RuvA, here from the Neisseriaceae, is a bacterial protein that recognizes Holliday junctions during DNA recombination. The site in question was a set of beta strands flanked by a helix and a loop.

Target sequence: MPALVELVNIHGHRIYVSTDHIRRLEPRGEDPHTTLVTYSAGDSERAFEVEGYIDDIADFLNEQMR

Starting minibinder, 83 residues: MSLKEEIKREMEEARRNGSAFEYIQVNDLPEMGKSEAQVDSAAALLKAYVEAERRYRETGDEKGLRAARDALADELARILNSN

A model of the two together, with the target as the first chain:
């Protein structure tokens, strides 16, 4: 079931997005490890980095959709 | 047209088009220098709006959807007009 999730980006800003709108996750940074989250924003996309490994972020998102 | 009425119109268009207008507005607030209290207030109403949208899809509660949209639009307009 889609869910509105709250993630905190690497700048400390809270980002809200529905899991339906998340397009992809990509590994990005390595010190610290970060994941780039891309989501749909109308006709375009927006992205933000969150601290954490891609597998951990994906697990979090899957848990929110249960 | 007032800012809150513009926001309401944009939210209605976004709902019809399946876009993320309201998430973008809330997510932009920290970059605009708005306080954590303002972000908290908008986020709570965003969560209520998302829940009202779900209820509308399930039960047809259009009054509940409009009330939640109006509440979020009013608060966003208040926040965006404050400096």
């Amino acid at each position: 079931m889609p869910a509105l999730v709250e993630l905190v980006n690497i700048h400390g800003h809270r980002i809200y997005v529905s899991t339906d709108h998340i397009r992809r996750l990509e590994p990005r940074g390595e010190d610290p490890h970060t994941t780039l989250v891309t989501y749909s924003a109308g006709d375009s996309e927006r992205a933000f980095e969150v601290e954490g490994y891609i597998d951990d972020i994906a697990d979090f998102l899957n848990e929110q959709m249960r | 047209m007032s800012l809150k009425e513009e926001i309401k119109r944009e939210m209605e268009e976004a709902r019809r088009n399946g876009s993320a207008f309201e998430y973008i507005q809330v997510n932009d607030l920290p970059e605009m220098g708005k306080s954590e209290a303002q972000v908290d207030s908008a986020a709570a109403l965003l969560k209520a709006y998302v829940e009202a949208e779900r209820r509308y899809r399930e039960t047809g509660d259009e009054k509940g959807l409009r009330a939640a949209r109006d509440a979020l639009a009013d608060e966003l307009a208040r926040i965006l007009n404050s400096n």

The target offered a packing surface around Leu4, Ile15 and Tyr16, plus positive charges at Arg14 and Arg46. The binder met these with its second and third helices. All structures and outcomes below came from calculation, not from experiment. Each design was made from, and compared with, the best one so far, called the working design.

## Design 1: positions 20 and 38

Mutating alanine 20 to serine and glutamine 38 to glutamate gave a better predicted binder, which became the working design. In the binder's loop, Ala20 had only grazed the target. Ser20 hydrogen-bonded to target His21 and the Ser40 backbone and rested against Tyr39. Binder Asn27 also gained a hydrogen bond to target Tyr39, though helix 3 lost some packing. Position 38 made no lasting contact, so the new hydroxyl was a plausible but unproven contributor.

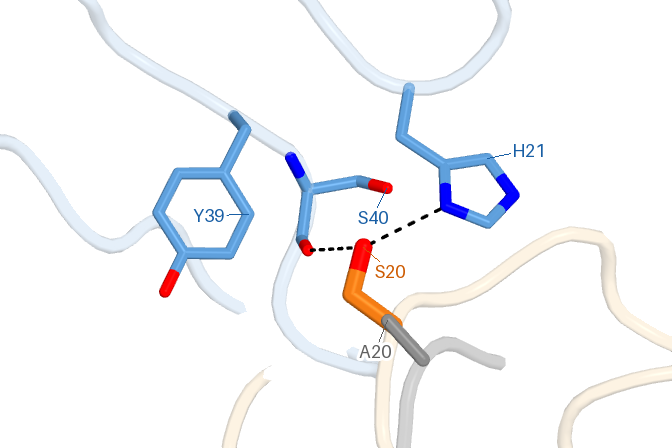
Alanine 20 to serine, with the old side chain gray, the new one orange, and target His21, Tyr39 and Ser40 blue. In every panel, a dashed line is a polar contact in that particular model; the text goes by what most predictions agree on, which may be fewer bonds.

## Design 2: along helix 2

Isoleucine 24 to tyrosine, asparagine 27 to histidine and proline 30 to asparagine ranked far worse. No reliable complex was predicted. Binder Asn27 had hydrogen-bonded to the target's Tyr16 backbone and Tyr39, and a histidine ring may have been unable to reproduce the small amide's geometry.

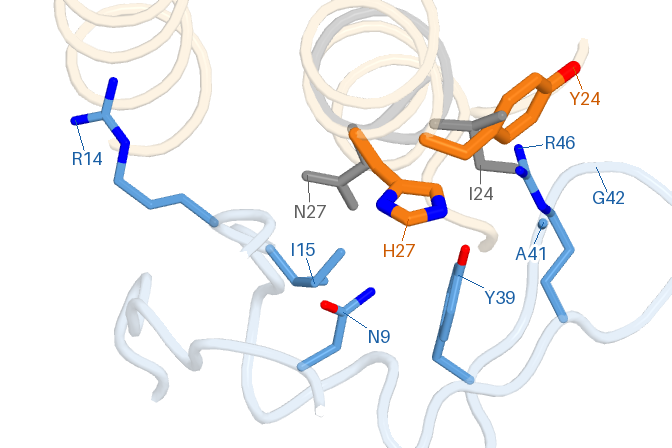
Asparagine 27 to histidine and isoleucine 24 to tyrosine, with target Ile15, Tyr39 and Arg46.

## Design 3: helices 2 and 4

The calculation favored phenylalanine 21 to alanine, glutamine 25 to tyrosine, glycine 64 to alanine and alanine 77 to valine, and all four were carried forward. Only Ala21 reached the target, brushing Gly42. Nearby, binder Ser20 traded its earlier contacts for a backbone-to-backbone hydrogen bond with target Gly42, while binder Ser19 and Tyr23 bonded to the target backbone at Gly42 and Ser18, respectively. The benefit may have been indirect, through a resettled loop or steadier helices.

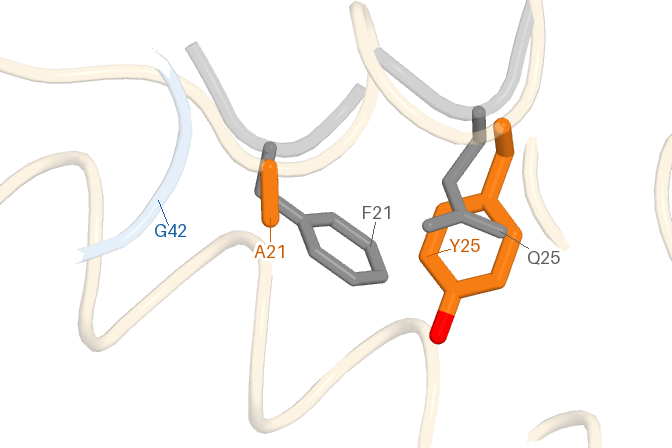
Phenylalanine 21 to alanine and glutamine 25 to tyrosine, with target Gly42.

## Design 4: neighbors in helix 3

Valine 39 to glutamate with aspartate 40 to tryptophan was strongly disfavored. Both original residues had held target Arg14, one by packing and the other by a salt bridge. The variant could not be placed reliably, perhaps because a bulky, neutral ring suited that arginine poorly.

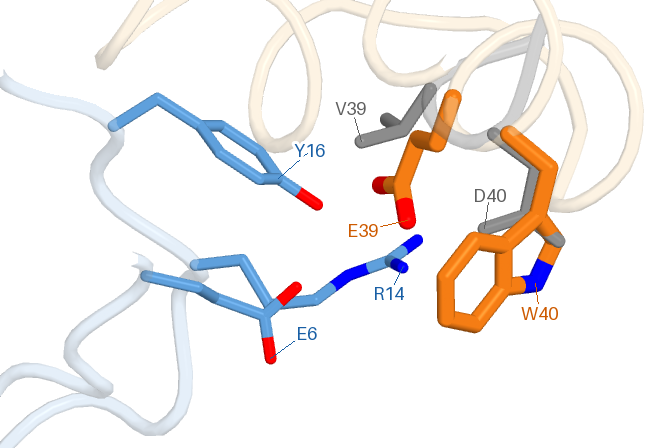
Valine 39 to glutamate and aspartate 40 to tryptophan, overlaid on the earlier pose beside target Glu6, Arg14 and Tyr16.

## Design 5: positions 31, 36, 43 and 46

Glutamate 31 to arginine, glutamate 36 to aspartate, alanine 43 to lysine and leucine 46 to tyrosine made a far poorer predicted binder. Its placement was uncertain. Binder Ala43 and Leu46 had both lain against target Tyr16, where larger, more polar replacements may not have fitted.

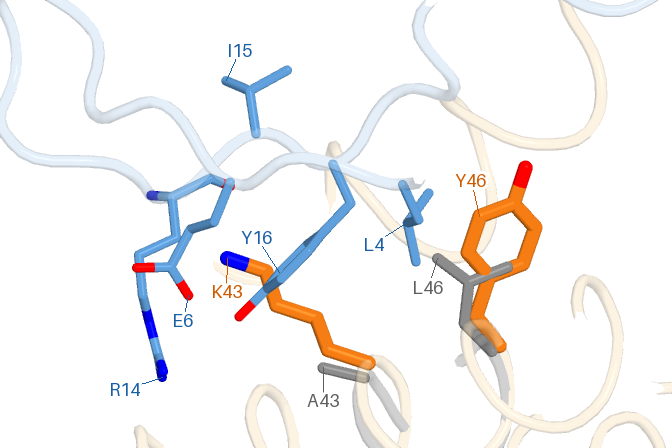
Leucine 46 to tyrosine and alanine 43 to lysine, overlaid on the earlier pose beside target Leu4 and Tyr16.

## Design 6: positions 30, 31 and 39

With proline 30 to glutamine, glutamate 31 to tyrosine and valine 39 to aspartate, the design ranked far worse. Binder Pro30 had leaned on target His13, and binder Val39 on target Arg14. Aspartate is poor at both nonpolar packing and helix formation, but without a trustworthy complex the cause stayed open.

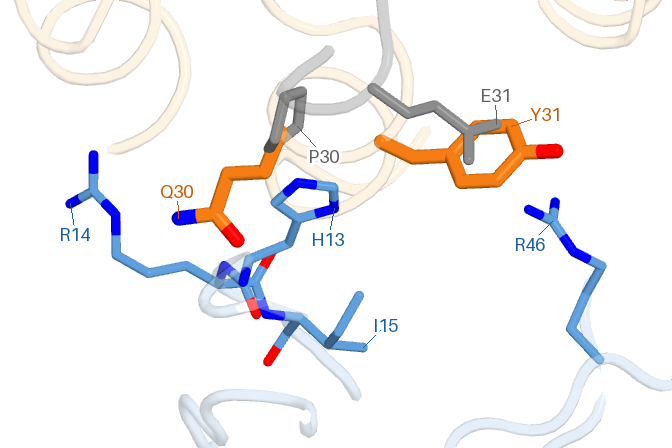
Proline 30 to glutamine and glutamate 31 to tyrosine, overlaid on the earlier pose beside target His13 and Arg14.

## Design 7: the loop and two helices

Glycine 18 to alanine, isoleucine 24 to glutamine, leucine 46 to tryptophan and lysine 47 to serine were heavily disfavored. No dependable arrangement emerged. Binder Ile24 had covered target Ala41, and binder Leu46 and Lys47 had met target Leu4, so nonpolar packing may have suffered in two places.

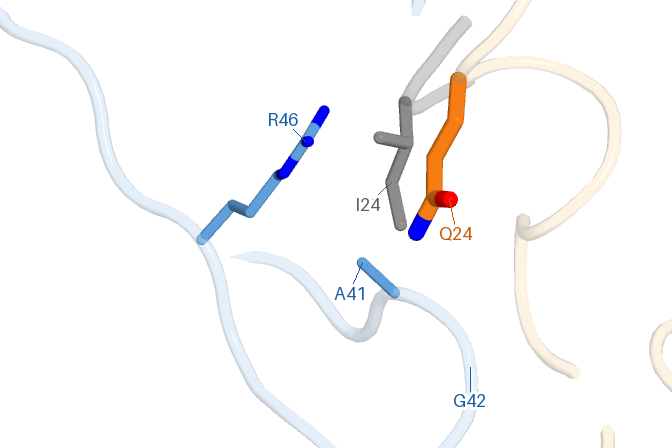
Isoleucine 24 to glutamine, with target Ala41, Gly42 and Arg46.

## Design 8: helices 1 and 3

Alanine 14 to serine, glutamate 36 to glutamine, aspartate 40 to glutamate and lysine 47 to glutamate ranked far worse. Binder Glu40 kept a salt bridge to target Arg14, but neutral Gln36 merely lay against it, and binder Val39 lost contact. A looser hold on that arginine was one possible cause.

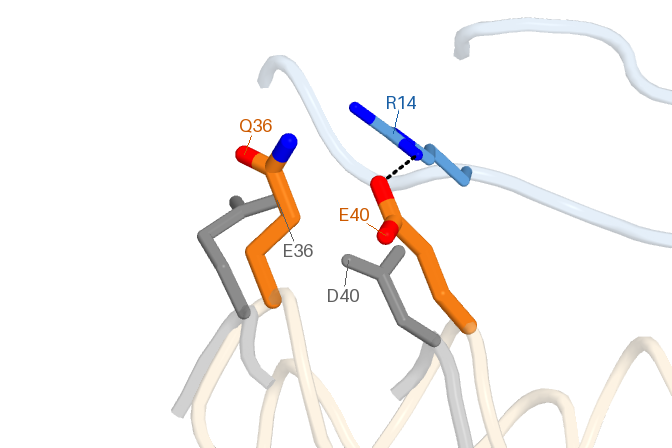
Aspartate 40 to glutamate and glutamate 36 to glutamine, with target Arg14.

## Design 9: the loop and helix 2

The calculation strongly disfavored glycine 18 to isoleucine, asparagine 27 to aspartate, proline 30 to valine and glutamate 31 to leucine. The complex was unresolved. Aspartate matches the shape of binder Asn27 but lacks its hydrogen-bond donor, which may have mattered beside the target's backbone.

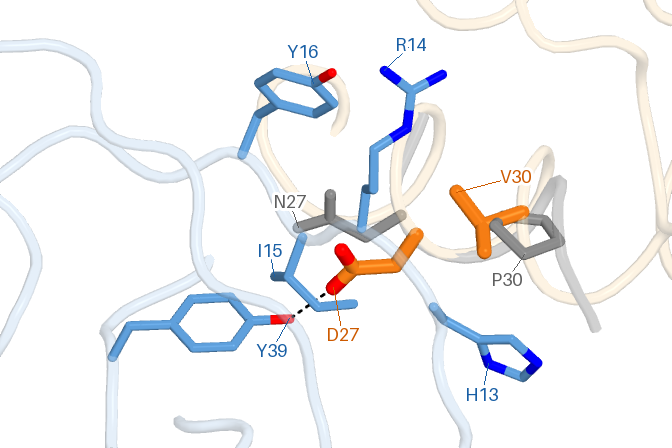
Asparagine 27 to aspartate and proline 30 to valine, with target His13, Tyr16 and Tyr39.

## Design 10: positions 20, 43 and 46

A much poorer predicted binder came from serine 20 to threonine, alanine 43 to isoleucine and leucine 46 to tyrosine. Binder Thr20 lost the backbone bond to target Gly42, and binder Tyr46 no longer reached target Tyr16. The binder's Val39, Lys47 and Val50 also lost their packing, suggesting that added bulk had displaced helix 3.

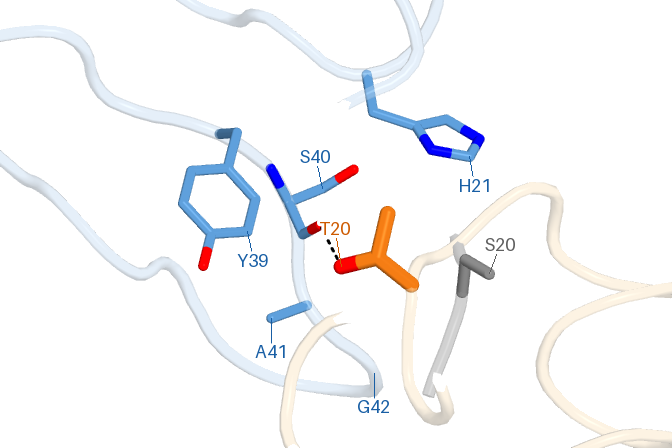
Serine 20 to threonine, with target His21, Tyr39 and Gly42.

## Design 11: positions 18 and 24

Glycine 18 to isoleucine plus isoleucine 24 to serine ranked far worse. Binder Ile18 pressed against target His21 where glycine had made a backbone hydrogen bond, and the small Ser24 only skimmed target Ala41. The loop's Ser20 also lost its bond to target Gly42. The new packing apparently did not repay these losses.

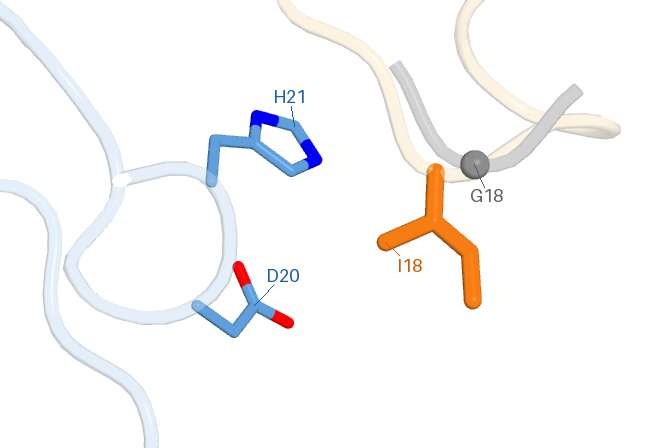
Glycine 18 to isoleucine, with target Asp20 and His21.

## Design 12: helices 2 and 3

Asparagine 27 to tyrosine, aspartate 28 to tryptophan, alanine 43 to lysine and leucine 46 to methionine were strongly disfavored. The prediction found no convincing fit. Large rings had replaced both the binder's hydrogen-bonding amide and its salt-bridge partner for target Arg46, probably removing two polar anchors.

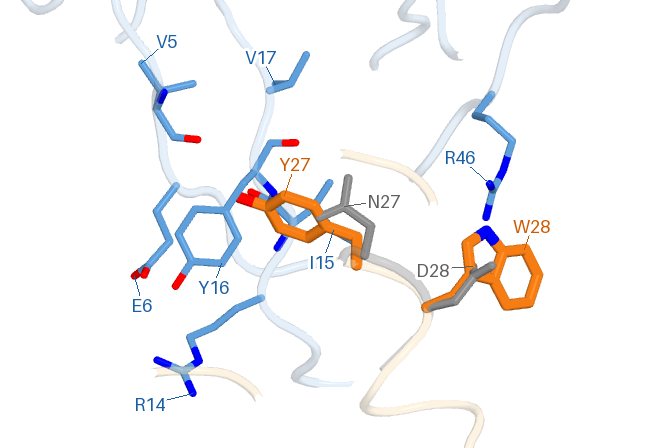
Asparagine 27 to tyrosine and aspartate 28 to tryptophan, overlaid on the earlier pose beside target Tyr16 and Arg46.

## Design 13: positions 24, 27 and 50

The ranking was far worse after mutating isoleucine 24 to valine, asparagine 27 to isoleucine and valine 50 to tyrosine. The binding mode was unclear. Isoleucine's side chain cannot make the hydrogen bonds of binder Asn27, and the new tyrosine may have crowded target Leu4.

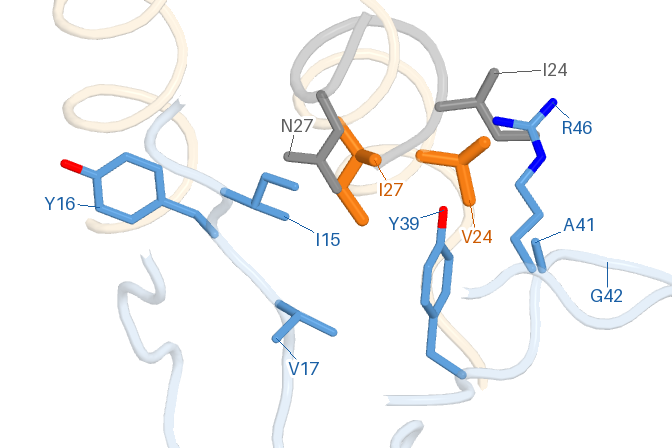
Asparagine 27 to isoleucine and isoleucine 24 to valine, with target Tyr16, Tyr39 and Ala41.

## Design 14: within helix 2

Alanine 21 to serine, asparagine 27 to threonine, aspartate 28 to histidine and glutamate 31 to methionine produced a far poorer predicted binder. No credible complex resulted. Threonine, though polar, may have been too short to reach the target's Tyr16 backbone, and histidine offered target Arg46 no negative charge.

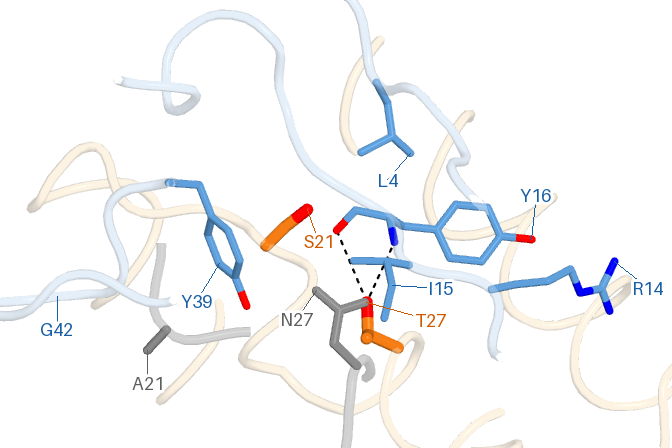
Asparagine 27 to threonine and alanine 21 to serine, with target Tyr16, Tyr39 and Gly42.

## Design 15: early helix 2

Alanine 21 to phenylalanine, isoleucine 24 to proline and tyrosine 25 to glutamine ranked worse. Binder Gln25 gained hydrogen bonds to target Tyr39 and Arg46, but position 24 lost contact, and binder Tyr23 lost some packing and its bond to target Ser18. Proline may have distorted the helix.

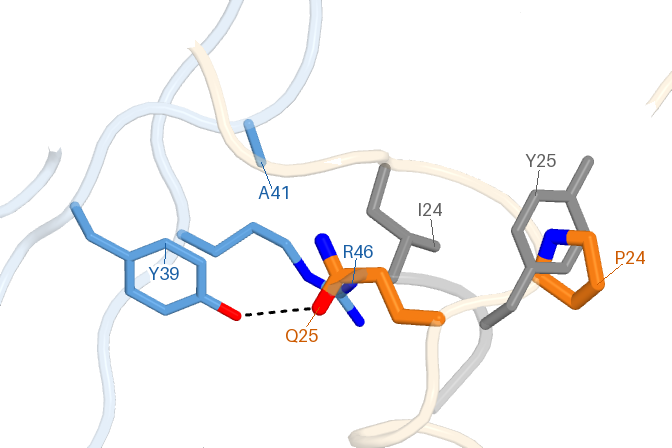
Isoleucine 24 to proline and tyrosine 25 to glutamine, with the old binder overlaid on the new pose beside target Tyr39, Ala41 and Arg46.

## Design 16: across the binding face

The calculation heavily disfavored serine 20 to phenylalanine, isoleucine 24 to glutamine, glutamate 36 to methionine and alanine 43 to arginine. It could not position the binder with confidence. The mutations removed a salt-bridge partner of target Arg14 and enlarged two small contact residues, any of which could have hurt.

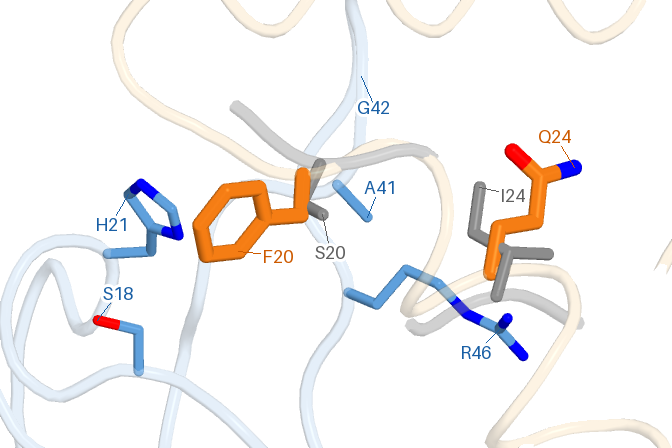
Serine 20 to phenylalanine and isoleucine 24 to glutamine, with target His21, Ala41 and Gly42.

## Design 17: helix 1 and the loop

Methionine 11 to isoleucine and serine 19 to alanine made a poorer predicted binder. Binder Ala19 still touched target Gly42 but no longer hydrogen-bonded to it, and binder Gly18 and Tyr23 lost hydrogen bonds too, although Ser20 gained one. The missing hydroxyl may have helped seat the loop, but an indirect effect from position 11 remained possible.

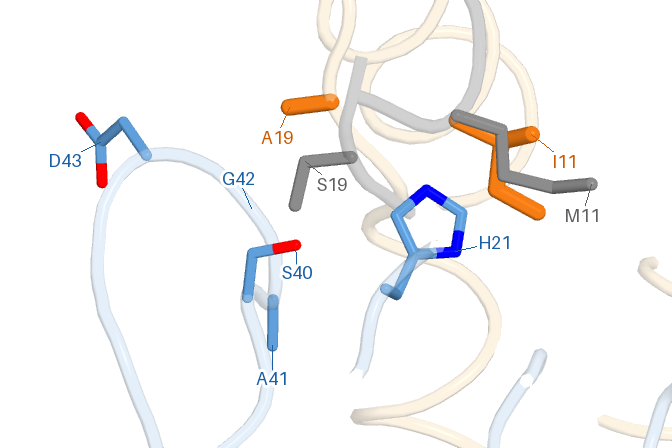
Serine 19 to alanine and methionine 11 to isoleucine, with target His21 and Gly42.

## Design 18: positions 6, 20, 22 and 36

Glutamate 6 to arginine, serine 20 to glycine, glutamate 22 to phenylalanine and glutamate 36 to lysine ranked worse. Binder Gly20 lost the backbone bond to target Gly42, while Lys36 put a positive charge beside target Arg14, probably turning attraction into repulsion. Binder positions 6 and 22 stayed off the interface.

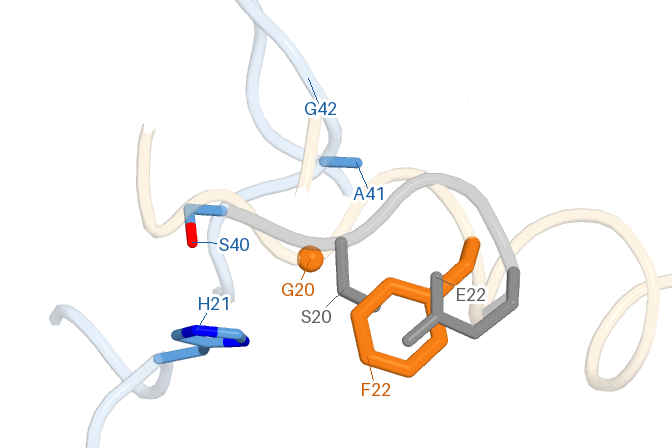
Serine 20 to glycine and glutamate 22 to phenylalanine, with target His21, Ser40 and Gly42.

## Design 19: positions 30, 44 and 69

Proline 30 to glutamine, alanine 44 to arginine and arginine 69 to glutamate ranked better and were kept. Binder Gln30 preserved the packing against target His13 and added a hydrogen bond to the Arg14 backbone. The other two made no lasting target contact, so this bond was a plausible explanation, though untested alone. The same glutamine had appeared in design 6, suggesting that its companions there were the problem.

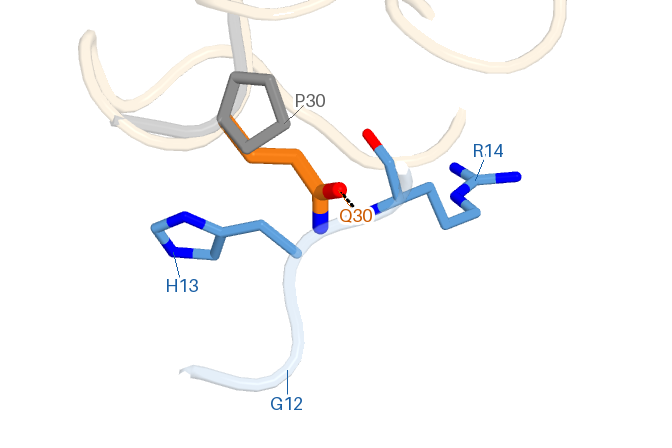
Proline 30 to glutamine, with target Gly12, His13 and Arg14.

## What this target wants

Design 19, which also carried the mutations of designs 1 and 3, was the best overall and ranked far better than the start.

Final sequence: MSLKEEIKREMEEARRNGSSAEYIYVNDLQEMGKSEAEVDSAARLLKAYVEAERRYRETGDEKALRAAEDALADELVRILNSN

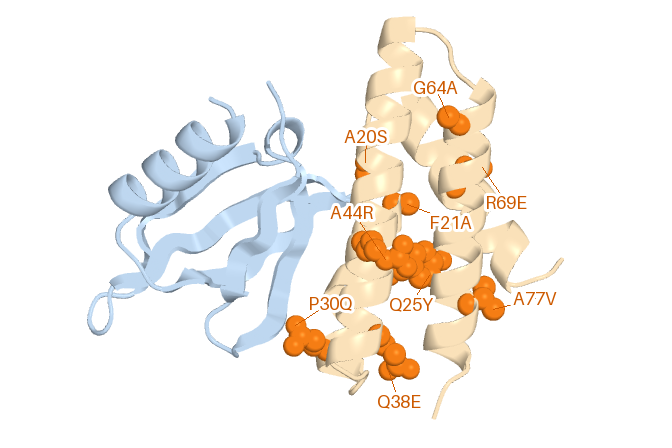
The final complex, with the target pale blue, the binder pale orange and side chains that differ from the start as orange spheres.

The predictions favored a binder that hydrogen-bonded to the target's backbone: loop residues Ser19 and Ser20 to target Gly42, Tyr23 to target Ser18, and the amides Asn27 and Gln30 to target Tyr16 and Arg14. Nonpolar packing surrounded these bonds. The binder's Tyr23 ring lay among target Tyr16, His21 and Tyr39, and its Ile24 covered target Ala41. On helix 3, small Ala43, aliphatic Leu46 and Val50, and the long chain of Lys47 covered the target's Leu4 and Tyr16 patch. Acidic binder residues were favored opposite the arginines, with Asp28 facing target Arg46, and Glu36 and Asp40 facing target Arg14.

The predictions disfavored designs that replaced binder Asn27 or Ile24, enlarged positions 18 or 43, put an aromatic ring at 46, or removed negative charge near the target's arginines. Because every design changed several residues, these were patterns across combinations rather than verdicts on single mutations.